Client: Which surface of the target does this antibody Fv cover? The target is a DsrE family protein.

Target sequence: MKQLIILVTTLNMENLVAITDIFDGARAASDDYHVEIILTGESGIIATLQAAENGLDVKLMYSIYESMRTAKSSGVKINICERSIEWCNLNNNKLIPEIDSIVSSQYIMERSTPDTYVVYL

Starting Fv: VH: QVQLVQSGAEVKKPGASVKVSCKASGYTSLLYSLNWMRQAPGQGLEWMGWILLGNGRSTYADKFQGRVTFTLDTSISTAYMELSRLRSDDTAVYYCARTGSGGKNKLNYIEIWGQGTLVTVSS VL: DVVMTQSPLSLPVTLGQPASISCRSSQSLVFLPDDNLLHWYLQKPGQSPQLLIYLASNRASGVPDRFSGSGSGTDFTLKISRVEAEDVGVYYCMQELFPPDTFGQGTKLEIK

The predicted pose of the binder on its target:
């Protein structure tokens, strides 16, 4: 089964709701791929319980976490880039448990093998 | 400031449907949810569900599941709540309410309410 | 469903005197380390509800300093330090942590 890496690169606070569609799509793709999502840029804000510090709607937060957990239950891996943590000024010790690991740019490059599709979203 | 303006009062017969509109004026973000509540005469507030403004996903309270539908027409900044198979105990004032843009570093919570729409169901 | 229990349900108060309203939830309302998803609303006669206090203790914009909220977990209190005529109406607590969102029964504040 081929690998699919989804790099979340274009989301910001104004369009963050689209991340639920990305999680739902990753869940669906897990039928055919080993799926890994890597949060980059402002999308990393969802990775901490302190996300409220950025004025997110409670119902939106609830919806994001439910879609995230559903995707993980299907085997989707959810990682966050070191740069996203720095960009969002997150506390590394308070990341939500749904985040599987913190990864570097080197990790992403090393995962780019012939059997790996990389999608930028 | 954002204001929510609802459609006018309606009188319906049992078995009919009603569709209440809620139009947002001013700037609104796709990050907000819109909630629907109702209040029967002389009674307290009852939550019916919400719709996410960014993707249109809805959640309905179990009591209304199968009878209520929330929709959006983003081209005119208007949300709708449709309640079918009306009964006399559906007589109530119906409210739409959106999260506000709370203080910096705080979750956004239900703050901005429409003026309410009286729906009367009588034979 | 989370049950929200308010006390008292009827609250006659003399102008200028303090008032206190209790709200108890059947489950803890703590979502983030320090955030309680418990809000207080006032519905004045003939009006839609208006937000007074959000996240248990924060005054909404334009709400006078005589209103304060406190509590954590399952027990919450709204206090009015000096009741004014414009404070008449029904006060509701509401939880937003566990769908369906649920309201207390309401406390009707009246001037005696």

Consultant: It covers a mostly helical patch: target residues L49 to Y62, including the loop around D57, and a neighbouring stretch from M13 to D24. Numbering runs sequentially along each chain. All structures and outcomes here are computed, and none comes from an assay.

Client: What is your verdict on the first step, light-chain F31V/P99F: tighter, looser or the same?

Consultant: Looser, by prediction, so the starting design stays. Light-chain F31 originally grazes target Y65, and light-chain P99 rests against target Y62. The variant has no reliable pose, so either shrinking the first side chain or enlarging the second could be responsible.

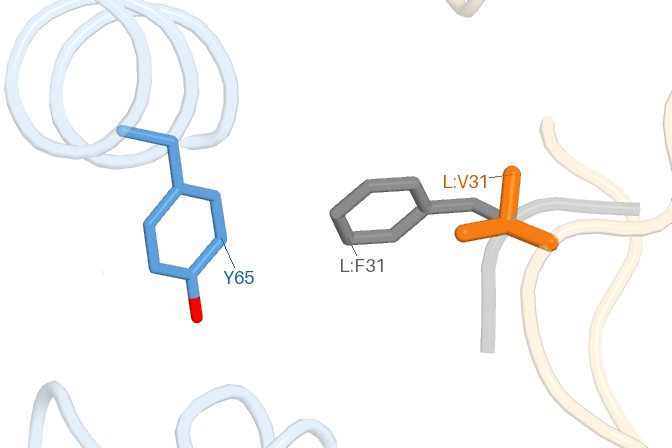
Light-chain F31V is overlaid on the earlier pose near target Y65, with the old side chain gray, the new one orange and the target blue. The close-ups each come from a single predicted structure, whose polar contacts are dashed; the text goes by what most predictions agree on, which may be fewer bonds.

Client: Does binding rise after heavy-chain N105D/K106M?

Consultant: No, it is predicted to fall. Heavy-chain N105 shares a backbone hydrogen bond with target E53, while heavy-chain K106 skims target A52, E53 and G55. The variant cannot be placed with confidence, but adding negative charge and removing positive charge beside a glutamate may be unfavorable.

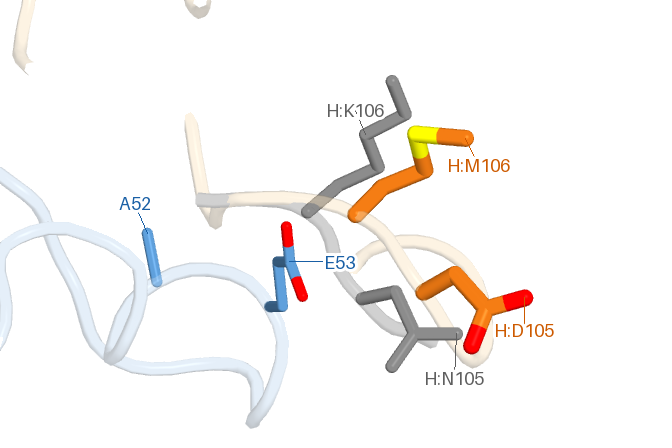
Heavy-chain N105D/K106M is shown with target A52 and E53.

Client: I need something at least as good as the best design so far. Does light-chain L97R clear that bar?

Consultant: Yes, and its predicted binding surpasses it, so the mutation is kept. The leucine has no steady target contact, whereas the arginine makes a backbone hydrogen bond to target Y62. Light-chain E96 gains one too, although light-chain L37 loses contact with target V58. The benefit may come from how the loop settles more than from the added charge.

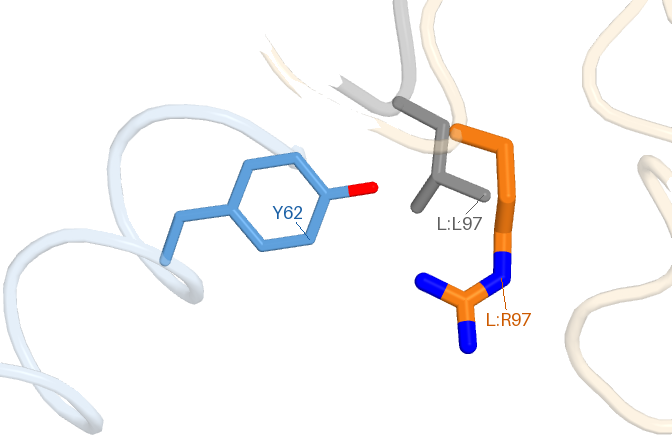
Light-chain L97R is shown with target Y62.

Client: Would you expect heavy-chain L31I/light-chain L32R to bind less well than that design?

Consultant: Yes, weaker binding is expected. Heavy-chain residue 31 trades contact with target L60 for E14. Light-chain L32 lies against target L49 and Q50; the arginine keeps Q50, hydrogen-bonds to the L49 backbone and forms a salt bridge with target E53. The new polar contacts may not repay the lost hydrophobic packing, and both leucines stay.

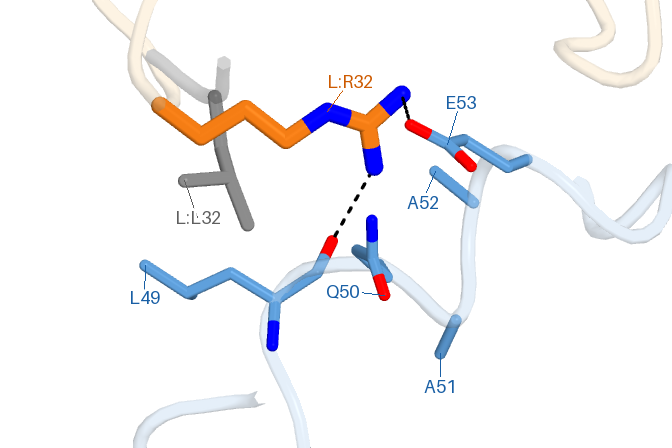
Light-chain L32R is shown with target L49, Q50, A52 and E53.

Client: Is heavy-chain L107I/light-chain P99I harmful or helpful to the complex?

Consultant: Helpful in the prediction, and both mutations carry forward. Heavy-chain I107 keeps the leucine's contact with target A52 and adds E53, while light-chain I99 sits against target Y62 as the proline does. Heavy-chain N108 gives up some contacts with target G55 and L56. Isoleucine may fit one or both sites better, but neither mutation can be credited alone.

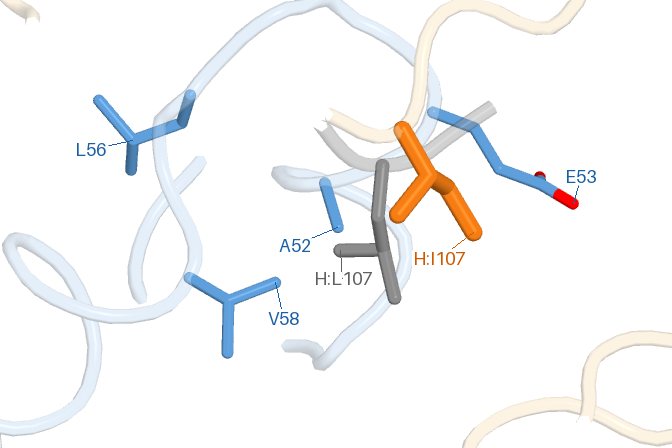
Heavy-chain L107I is shown with target A52, E53, L56 and V58.

Client: Is heavy-chain T28I/light-chain D35Y a stronger binder than the best design so far?

Consultant: No, it is computed to be far weaker. Heavy-chain residue 28 has no steady contact either way. Light-chain D35 sits near the like-charged target E53, so replacing it looks attractive, yet the tyrosine finds no lasting partner. The pose shifts, separating heavy-chain W50 from target Y62, heavy-chain R57 from target D21 and light-chain F31 from target A52. Those indirect losses may explain the drop.

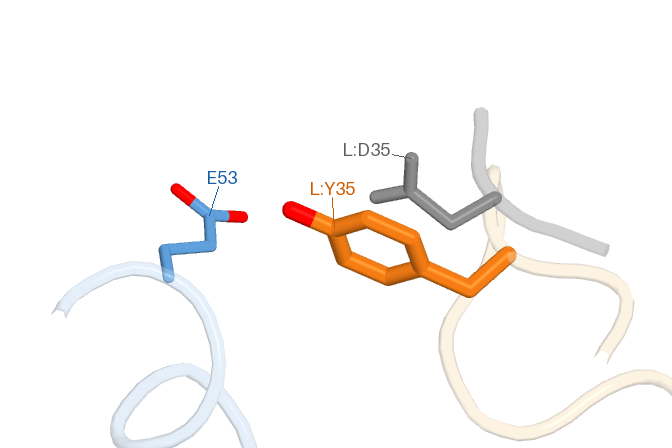
Light-chain D35Y is shown with target E53.

Client: Tighter, looser or the same with heavy-chain G102S/light-chain F98H?

Consultant: Tighter, as modelled, so both are kept. Heavy-chain residue 102 still has no steady contact, and light-chain residue 98 still only brushes target Y62, so their own contacts do not explain it. Elsewhere, heavy-chain N108 moves its hydrogen bond from the backbone of target G55 to that of D57, and light-chain F31 gains contact with target M61. The effect may come through loop shape.

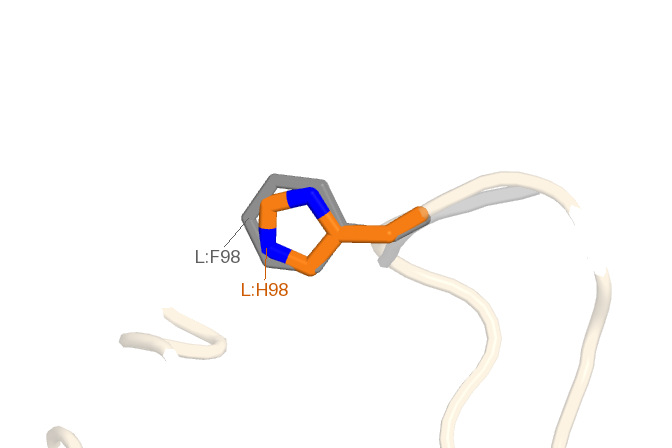
Light-chain F98H is shown, with no target residue close enough to be drawn.

Client: Does heavy-chain L31R/K106Y raise binding?

Consultant: No, predicted binding falls sharply. Heavy-chain L31 leans on target L60 and shares a backbone hydrogen bond with target D57, while heavy-chain K106 makes only glancing contact. No dependable pose emerges for the variant. Arginine may suit the nonpolar L60 poorly, though replacing the lysine could also matter.

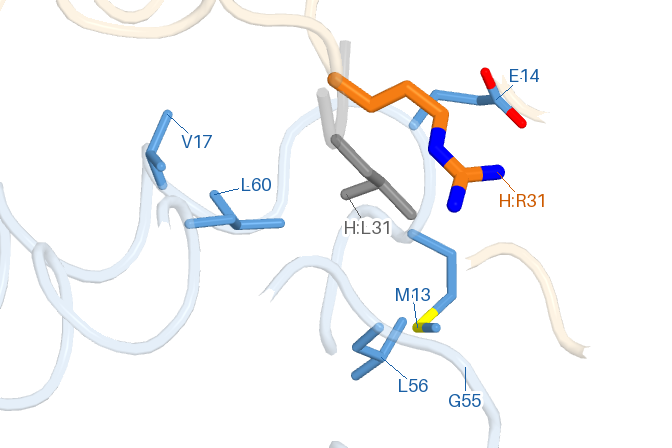
Heavy-chain L31R is shown with target M13, E14, V17, L56 and L60.

Client: Does heavy-chain N35T/R57G at least match the best design so far?

Consultant: No, it is predicted to fall far short. Heavy-chain N35 hydrogen-bonds to target K59. Heavy-chain R57 hydrogen-bonds to target T20 and forms salt bridges with target D21 and D24. The variant's pose is uncertain, but glycine has no side chain to offer that acidic pair, and threonine may be too short to reach K59.

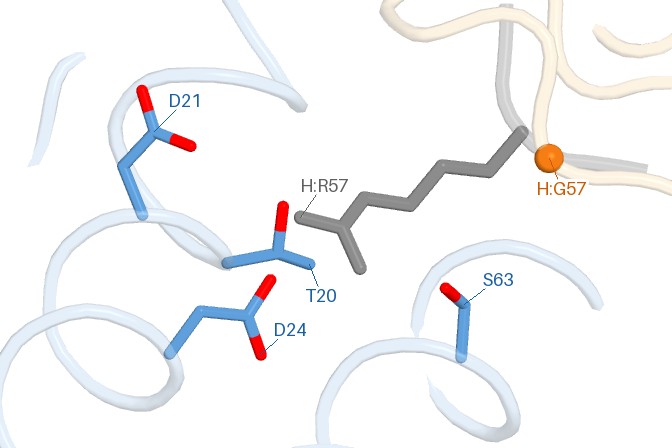
Heavy-chain R57G is shown with target T20, D21, D24 and S63.

Client: Should I anticipate weaker binding from light-chain F31E?

Consultant: Yes, much weaker binding is anticipated. In the best design so far, this phenylalanine nestles among target L49, A52, V58 and M61. The variant has no trustworthy pose, but this mutation comes alone, so the loss belongs to it. A charged carboxylate is probably a poor substitute for an aromatic ring on that hydrophobic patch.

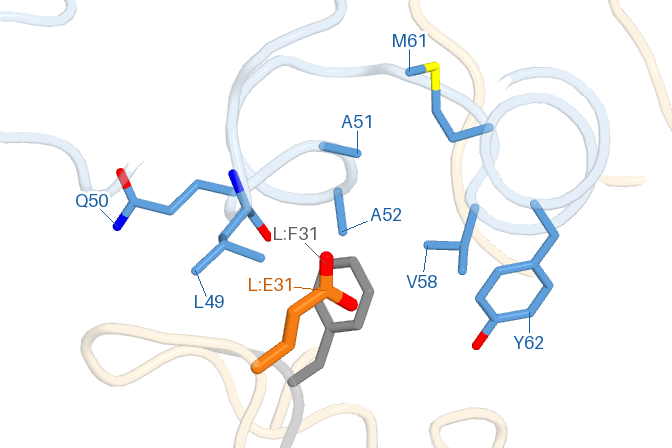
Light-chain F31E is shown with target L49, A52, V58 and M61.

Client: Does heavy-chain L52V/T99A help or harm the complex?

Consultant: It harms it greatly, according to the prediction. Heavy-chain L52 touches target K59 and L60, while the shorter valine reaches only L60. Heavy-chain T99 sits against target D57 and hydrogen-bonds to it; alanine, lacking the hydroxyl, makes no steady contact. Heavy-chain N108 also loses its bond to the D57 backbone, so a poorer hold on this loop is a plausible cause.

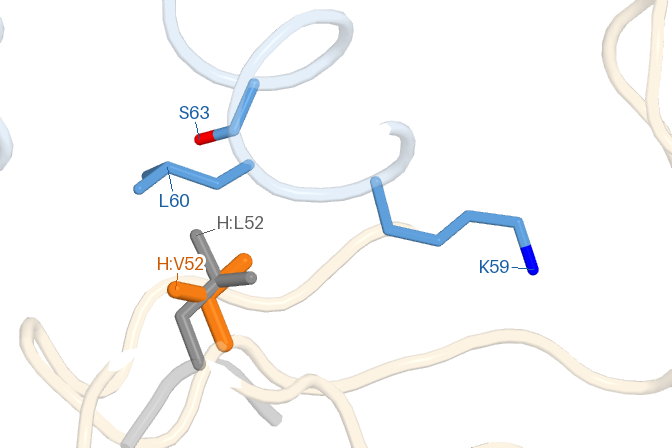
Heavy-chain L52V is shown with target K59, L60 and S63.

Client: Is heavy-chain Y32F/K106G stronger than the best design so far?

Consultant: No, it is modelled as weaker. Before and after, heavy-chain residue 32 only grazes target D57, and heavy-chain residue 106 only grazes target A52, E53 and G55. Those contacts explain little. However, light-chain L32 loses target Q50 and light-chain L37 loses target V58, perhaps because glycine loosens the heavy-chain loop and disturbs its neighbours.

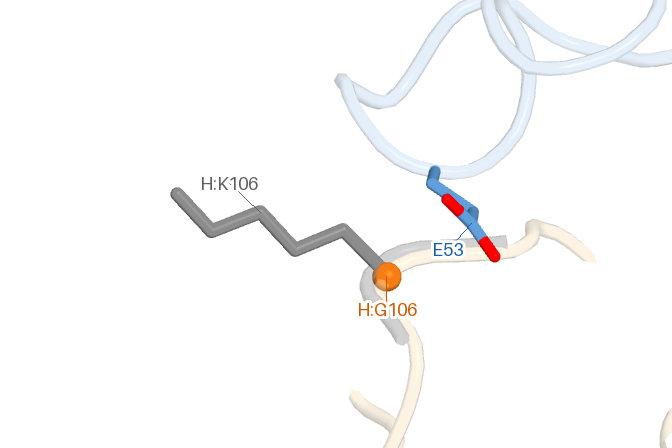
Heavy-chain K106G is shown with target E53.

Client: What is the verdict on heavy-chain N105V/light-chain L32T?

Consultant: Far looser predicted binding. Heavy-chain residue 105 swaps faint contact with target A52 and E53 for faint contact with G55. Light-chain L32 lies across target L49, Q50 and E53, whereas threonine scarcely reaches Q50. Heavy-chain N108 also shifts its hydrogen bond from target D57 back to G55. The lost leucine packing is a likely contributor, though this step does not isolate it.

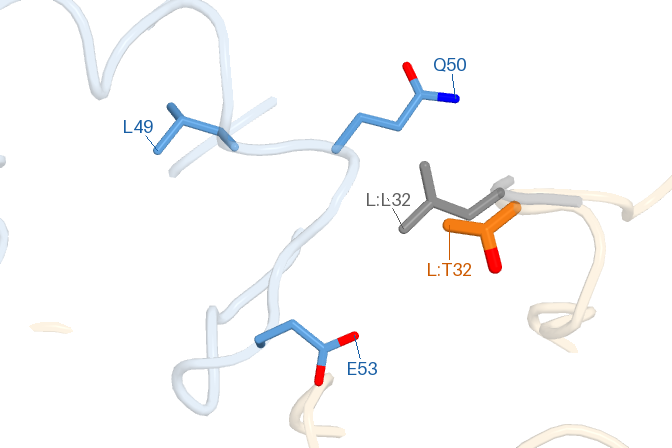
Light-chain L32T is shown with target L49, Q50 and E53.

Client: Does binding go up with heavy-chain L31K/light-chain L37V?

Consultant: No, it is computed to drop steeply. Heavy-chain L31 covers target L60, and light-chain L37 meets target V58. Without a reliable pose for the variant, I can only infer that a charge at the first site, a shorter side chain at the second, or both, spoil these nonpolar contacts.

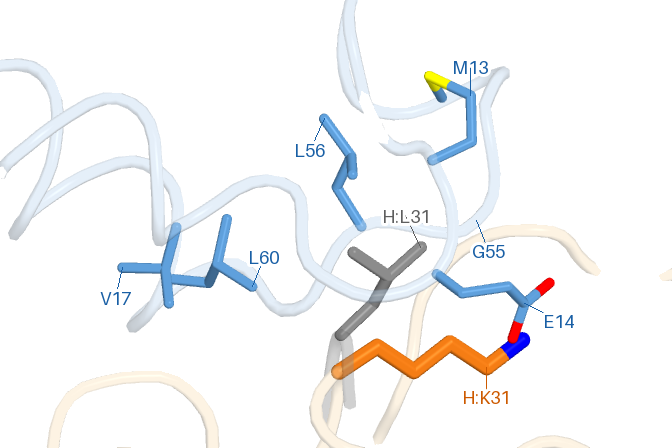
Heavy-chain L31K is shown with target M13, E14, V17, L56 and L60.

Client: Which design is best overall?

Consultant: The one carrying heavy-chain G102S/L107I and light-chain L97R/F98H/P99I. It is predicted to bind far better than the start, with a confidently modelled interface.

Final Fv: VH: QVQLVQSGAEVKKPGASVKVSCKASGYTSLLYSLNWMRQAPGQGLEWMGWILLGNGRSTYADKFQGRVTFTLDTSISTAYMELSRLRSDDTAVYYCARTGSSGKNKINYIEIWGQGTLVTVSS VL: DVVMTQSPLSLPVTLGQPASISCRSSQSLVFLPDDNLLHWYLQKPGQSPQLLIYLASNRASGVPDRFSGSGSGTDFTLKISRVEAEDVGVYYCMQERHIPDTFGQGTKLEIK

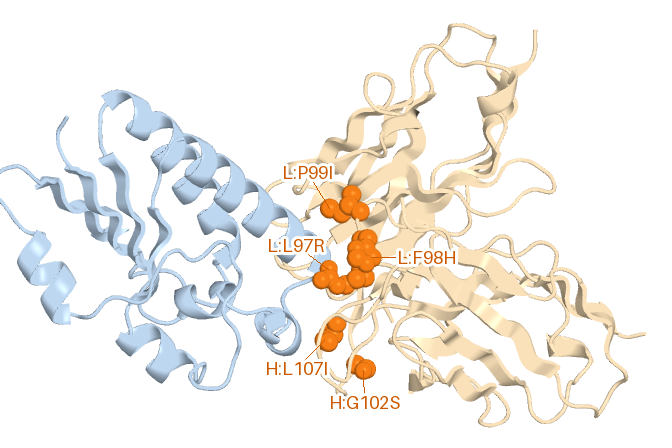
The whole final complex shows the target in pale blue, the binder in pale orange and the side chains that differ from the start as orange spheres.

Client: So what does this target want from a binder?

Consultant: The predictions favor matched polar partners for its charges. Target K59 takes the acidic light-chain E96 and D101 plus a hydrogen bond from heavy-chain N35, with heavy-chain W50 and L52 packed alongside. Target D57 takes hydrogen bonds from heavy-chain S33, T99 and N108. Target D21 and D24 pair with the long, positive heavy-chain R57.

They also favor substantial hydrophobic side chains: light-chain F31, L32 and L37 over the patch around target L49 and V58, heavy-chain L31 on target L60, and heavy-chain I107 on target A52. Target Y62 suits packing from light-chain I99 and backbone hydrogen bonds involving light-chain E96 and R97.

The clearest thing to avoid is glutamate at light-chain 31. Less certainly, since those mutations come in pairs, the predictions disfavor positive charge at heavy-chain 31, shortening side chains that reach the target, and replacing heavy-chain K106 despite its faint contacts.